User: A tyrosine on one strand of my target, a cyanobacterial TY-Chap central domain-containing protein, lies beside a helical face with several nonpolar side chains. How does this minibinder meet it?

Target: MAISFVSNVQALTYTKVADYLQTAALFRDSLRAYPDQPQFDILYGSTLVEIEVLPWEVHPWEKADLATVRATSCVTIGSNVDRELMHFLLAENRRMRFGAFQLDEANQVLFSESVLGGENMDLMELQTCILSVVTIADTYDDIIAQRFGGRRAIDRVRGAIAS

Starting binder: MKLKRIRIIPKNPDISDEETREIARKLYEVIKEEFKKSDFSSDEKMLLFLAIGVFLDSGIHPNIIINKEHADKLIEKFKKIGLVEVEDEELEN

Predicted starting complex, target first:
Amino acid sequence: MAISFVSNVQALTYTKVADYLQTAALFRDSLRAYPDQPQFDILYGSTLVEIEVLPWEVHPWEKADLATVRATSCVTIGSNVDRELMHFLLAENRRMRFGAFQLDEANQVLFSESVLGGENMDLMELQTCILSVVTIADTYDDIIAQRFGGRRAIDRVRGAIAS
Amino acid sequence: MKLKRIRIIPKNPDISDEETREIARKLYEVIKEEFKKSDFSSDEKMLLFLAIGVFLDSGIHPNIIINKEHADKLIEKFKKIGLVEVEDEELEN
């Protein structure tokens, strides 16, 4: 099985992300590369982070293909999505230097950030993207679960899948 | 590599914004000096910087997982600040 890249820029971006994650001591032991998708998973404490290398659709007048790297963690599952939780997430988003909390269609609480890929993608910007997601998700999951119900995403995985 | 979680907890449970800034400044001083003495990775440095930043921005206690040997060097120095307790937990990776 092999990854089918949409463009050379997506493939280059994927290689840069892979090189970083494979050499990062904190992540290389938990690193999972999908055999047929431009995606990685990593673990940090209670946090599973999905890292996607996405093609960017370009209008007919754009000069070059683009790519993005998107890091996303599911922070909690089953939280009570009411006015208090929604207000909390929006208020905390105002304080975020990078990234934002989100709610998905299953009302899971996510935290996500993206950076522009490509030949000139800066390692520090990639680090900030990934490390901001792991930091916020690992820091906030217990807080959100305790105040608003639900559980950390990692606790669901550990309970459903024996390691 | 063995990992350790450290949590830094202000001794005063109702700290003001001013005390938060003072604690954050002292935490940054500790890590800045320790980074000169030890082989922290760039990822570890960024994680520490970001966790203290969350505390400064949101008041949420710093919560960081780094190399156990590096964490151990920081714990005693953080405690010497005198304004915080430090909780730690050894993890498997």
């Amino acid at each position: 099985m092999a990854i089918s890249f949409v463009s050379n820029v997506q493939a280059l971006t994927y290689t840069k992300v892979a090189d970083y994650l494979q050499t990062a001591a904190l992540f290389r032991d938990s690193l999972r590369a999908y055999p047929d998708q431009p995606q990685f998973d990593i673990l940090y404490g209670s946090t599973l982070v999905e890292i996607e290398v996405l093609p960017w659709e370009v209008h007919p007048w754009e000069k070059a293909d683009l790519a993005t790297v998107r890091a996303t963690s599911c922070v909690t599952i089953g939280s009570n999505v009411d006015r208090e939780l929604m207000h909390f997430l929006l208020a905390e988003n105002r304080r975020m230097r990078f990234g934002a909390f989100q709610l998905d269609e299953a009302n899971q609480v996510l935290f996500s950030e993206s950076v522009l890929g490509g030949e000139n993608m800066d390692l520090m910007e990639l680090q900030t993207c990934i490390l901001s997601v792991v930091t916020i998700a690992d820091t906030y999951d217990d807080i959100i679960a305790q105040r608003f119900g639900g559980r950390r995403a990692i606790d669901r995985v550990r309970g459903a899948i024996a390691s | 590599m063995k990992l350790k979680r450290i949590r830094i907890i202000p001794k005063n449970p109702d700290i003001s914004d001013e005390e938060t800034r003072e604690i954050a400044r002292k935490l940054y001083e500790v890590i800045k000096e320790e980074f000169k003495k030890s082989d922290f990775s760039s990822d570890e440095k960024m994680l520490l910087f970001l966790a203290i930043g969350v505390f400064l921005d949101s008041g949420i206690h710093p919560n960081i997982i780094i190399n156990k040997e590096h964490a151990d060097k920081l714990i005693e120095k953080f405690k010497k600040i005198g304004l915080v307790e430090v909780e730690d937990e050894e993890l498997e990776n």

Reply: Every structure and outcome here is computed, with no experimental confirmation. The tyrosine is target Y44, which binder I65 rests against and holds through a backbone hydrogen bond. The binder's second helix lays M46, L47 and L50 over target L131, while binder R5 and D57 form salt bridges with target D138 and R97.

User: Is F49->R with V54->S predicted to improve on the starting design?

Reply: No, it is a predicted step backward. Binder F49 grazes target R97, whereas arginine finds no lasting partner. Binder V54 brushes target T135, I136 and Y140, and serine reaches only I136. Both substitutions remove nonpolar surface, which may be the cost.

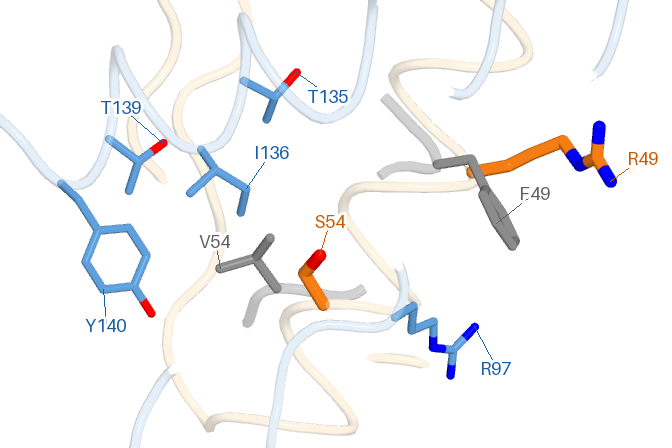
V54->S and F49->R near target R97, I136 and Y140, with old side chains gray, new ones orange and target residues blue. Each close-up shows one of several predicted models, with close polar atoms joined by dashes; some don't hold up in repeat predictions, and the text doesn't count them.

User: How do F49->E, I60->G and N67->G affect complex formation?

Reply: It is predicted to be disfavoured. Glutamate forms no steady pair with target R97, and position 67 makes no lasting contact either way. Glycine at 60 gives up isoleucine's packing against target Y140 and I143, a plausible cause, though the three effects cannot be separated.

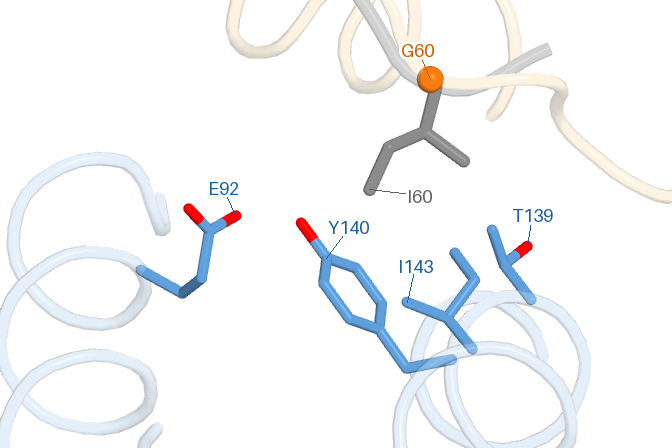
I60->G beside target Y140 and I143.

User: In the model, do H61->K and N67->P tighten or loosen the complex?

Reply: They tighten the modelled complex and become part of the best design so far. Neither old residue holds the target, nor does the lysine in this structure. Proline, however, settles its nonpolar ring against target L26, and binder N63 gains a hydrogen bond to target D138.

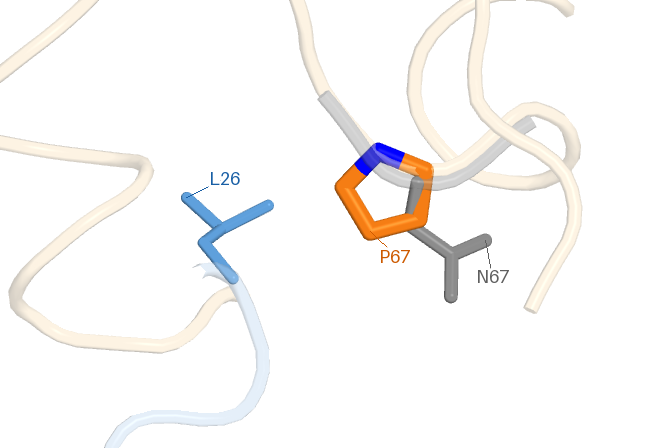
N67->P beside target L26.

User: With G53->Q, P62->A and L91->I added, is the complex more or less stable?

Reply: More stable, by prediction, so all three carry forward. Isoleucine meets target G45, a contact leucine lacks. Position 53 still only skims target R97, and 62 stays unengaged. Elsewhere, binder L3 gains target Y44 and binder M46 gains target M124, while binder S58 loses its hydrogen bond to target Y140. No single substitution can take the credit.

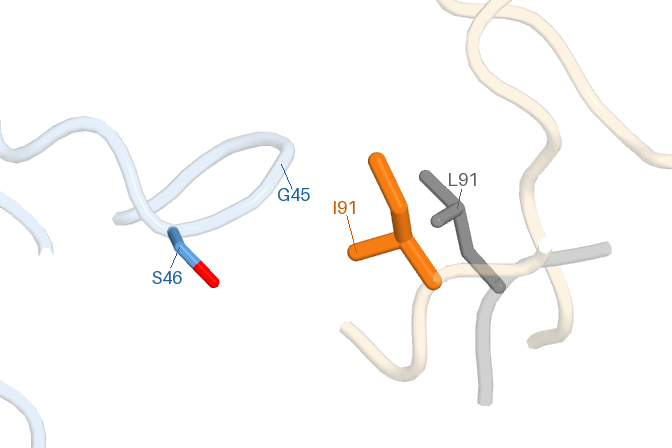
L91->I near target G45 and S46.

User: Do S42->K, E44->P and V54->I beat the best design so far?

Reply: No, they are predicted to be far worse, and the model cannot place the binder reliably, so the new contacts are unknown. Beforehand, binder S42 hydrogen-bonds to target Q127, E44 grazes target L26, and V54 sits against target I136 and T139. Losing that hydrogen bond or straining the helix with proline could be responsible.

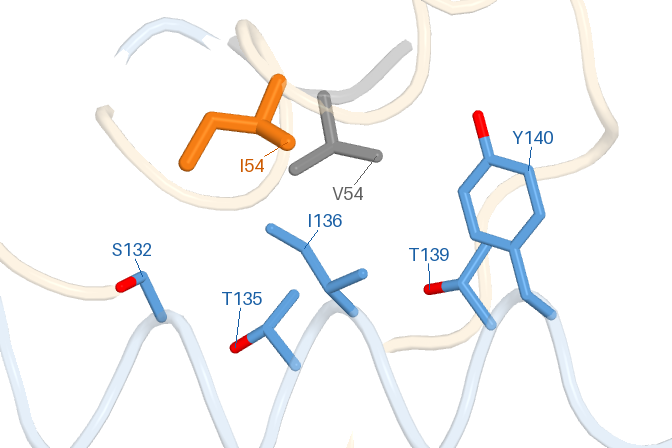
V54->I laid onto the earlier design's pose, near target I136 and T139.

User: What do L47->Y and K61->R do to complex formation?

Reply: They are predicted to disfavour it. Tyrosine keeps leucine's contacts with target Y44 and L131 and adds V134 and T135. In the best design so far, binder K61 now lies along target T139 and I143 and forms a salt bridge with D142. Arginine retains these but drops a hydrogen bond to the target's T139 backbone. That loss, or burying a bulkier, more polar group at 47, may outweigh the extra contacts.

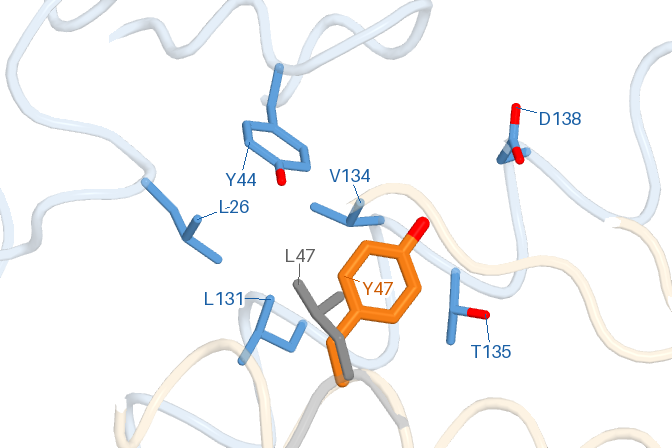
L47->Y among target Y44, L131, V134 and T135.

User: Do S42->Y and L47->V tighten or loosen the complex?

Reply: They loosen the modelled complex greatly. Tyrosine leans on target M124 and Q127 but loses serine's hydrogen bond to Q127. Valine seems too short to replace leucine, only skimming target Y44 and L131. Binder M46 also loses target M124 and Q127.

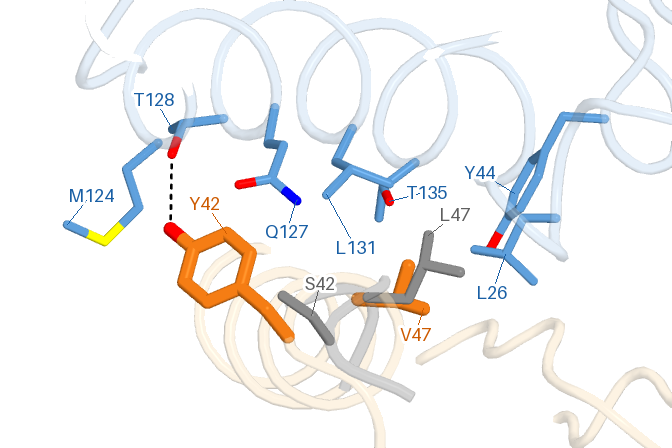
L47->V and S42->Y near target Y44, M124, Q127 and L131.

User: Is the complex more or less stable with L3->F and R5->A?

Reply: Much less stable, in the prediction. Phenylalanine contacts target L26 instead of Y44, and alanine cannot replace arginine's salt bridge to target D138. The binder's first strand thus loses both holds, which probably contributes.

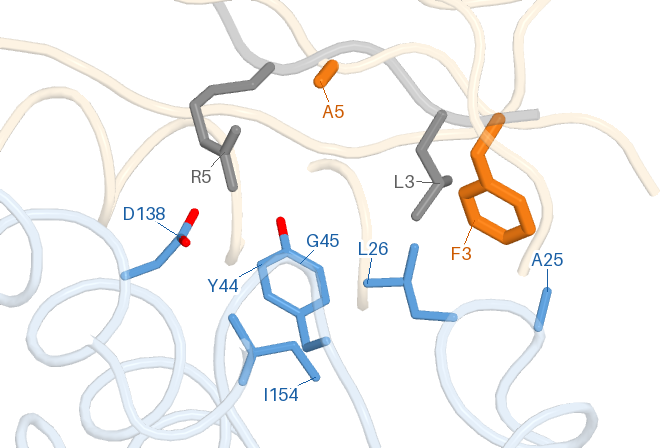
L3->F and R5->A near target L26, Y44 and D138.

User: Is M46->R with P67->E an improvement?

Reply: No, it is predicted to be a large setback. Arginine keeps methionine's contacts with target M124, Q127 and L131 and adds T128, but brings a charge to a partly nonpolar patch. Glutamate gives up proline's contact with target L26. Either substitution could be costly.

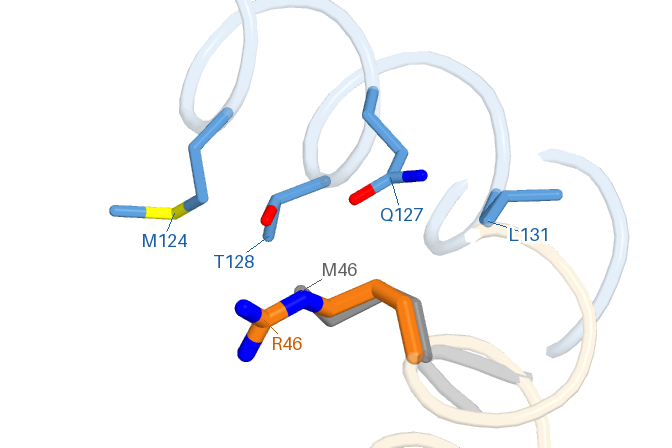
M46->R against target M124, Q127, T128 and L131.

User: How does complex formation respond to R7->S and D57->S?

Reply: It is predicted to be essentially unaffected, and the pair is not kept. Binder R7 loses a salt bridge to target D142, and binder D57 loses one to target R97. Serine at 57 preserves a backbone hydrogen bond to target R95 and adds packing and another hydrogen bond there, which may compensate.

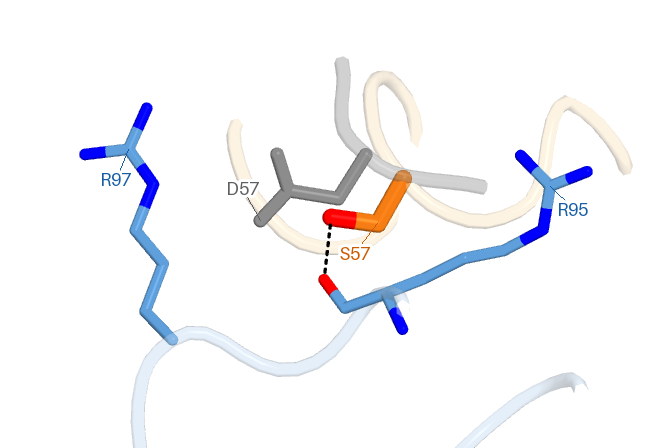
D57->S beside target R95 and R97.

User: Do L3->M and E44->Q tighten or loosen the complex?

Reply: They loosen it sharply in the model. Methionine still meets target Y44, and glutamine sits more firmly on target L26 than glutamate does. Binder M1 and P67 both lose that leucine, although the contacts do not fully explain so large a drop.

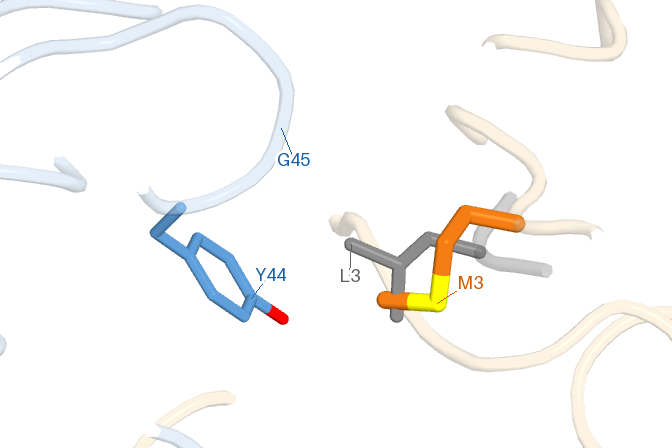
L3->M beside target Y44 and G45.

User: Is the complex more or less stable with I31->A and S38->Y?

Reply: More stable, by prediction, making this the best design so far. Position 31 in the binder's first helix and position 38 in a loop have no steady target contact before or after, so the interface offers no explanation.

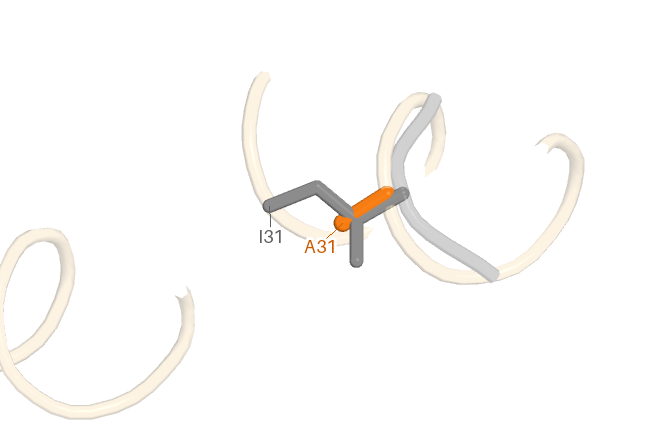
I31->A, with no target residue close enough to draw.

User: Do K61->Q and P67->N improve on that?

Reply: No, the prediction is worse. Neutral glutamine loses lysine's salt bridge to target D142 and its packing on I143, and just brushes T139. Asparagine, as in the starting design, misses target L26. Binder R7 picks up target D142, apparently without making up the difference.

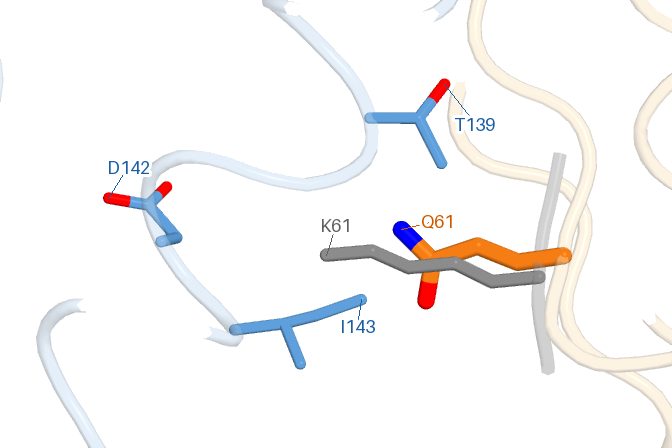
K61->Q near target T139, D142 and I143.

User: What is the effect of V54->L, L56->A and I60->L on complex formation?

Reply: It is predicted to stay about the same, so they are not kept. Leucine at 54 extends valine's contact with target I136 to M96, T139 and Y140. Leucine at 60 keeps target I143 and adds Y140, while position 56 stays unengaged. This patch seems to tolerate broader nonpolar coverage without rewarding it.

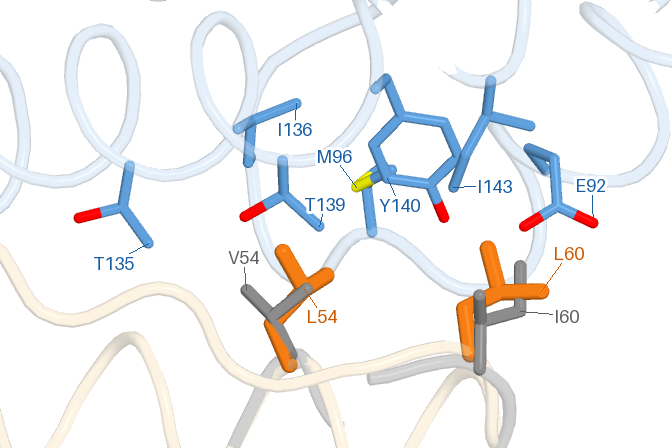
V54->L and I60->L among target M96, I136, Y140 and I143.

User: Do E44->A and K61->W tighten or loosen the complex?

Reply: They loosen the modelled complex a great deal. Alanine, like glutamate, only grazes target L26. Tryptophan keeps target I143 but loses lysine's packing on T139 and salt bridge to D142. That is a likely cost, although alanine may share the blame.

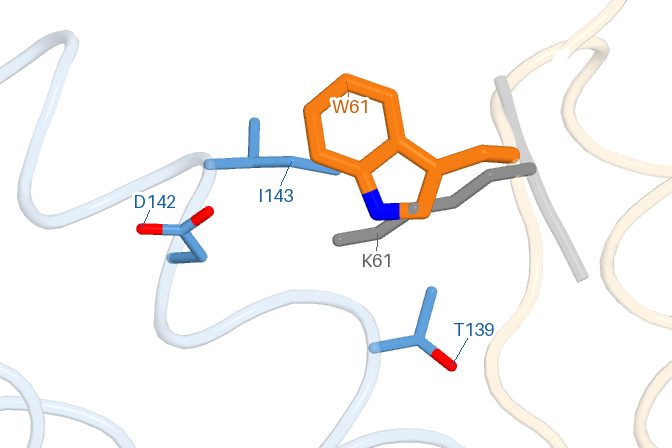
K61->W near target T139, D142 and I143.

User: Which design is best overall, and what does this target want?

Reply: The best carries I31->A, S38->Y, G53->Q, H61->K, P62->A, N67->P and L91->I. It is predicted to be far better than the start, with a confidently modelled interface.

Final binder: MKLKRIRIIPKNPDISDEETREIARKLYEVAKEEFKKYDFSSDEKMLLFLAIQVFLDSGIKANIIIPKEHADKLIEKFKKIGLVEVEDEEIEN

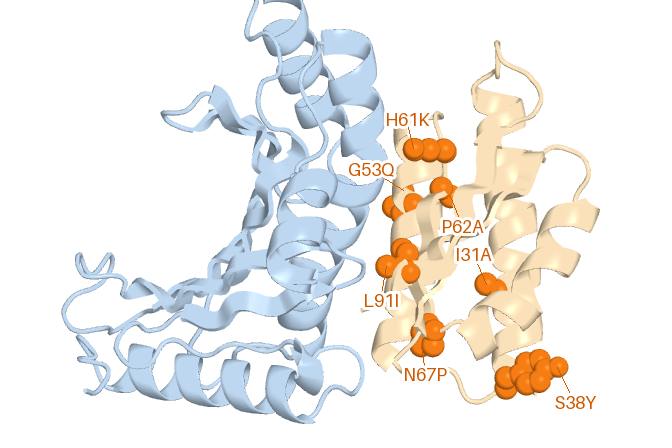
The whole final complex, with the target pale blue, the binder pale orange and side chains that differ from the start as orange spheres.

Since the substitutions come in groups, preferences at single positions are inferences. The predictions favor a nonpolar centre, with binder M46, L47 and L50 over target L131, and binder L3, L47 and I65 around target Y44. Proline at binder 67 suits target L26, and binder 54 and 60 accept medium-sized aliphatic side chains near target I136 and I143.

Around that centre, they favor small polar side chains at binder 42 and 43 for target Q127 and Y20, arginine at binder 5 for target D138, and lysine at binder 61 for target D142. Charge alone may not suffice at 61, since the arginine variant also fares worse.

The predictions argue against charge at binder 46, tyrosine or valine at 47, bulk at 42, and replacing L3 or E44. They also disfavor stripping nonpolar side chains from 49, 54 or 60, or giving up the proline at 67 that covers target L26.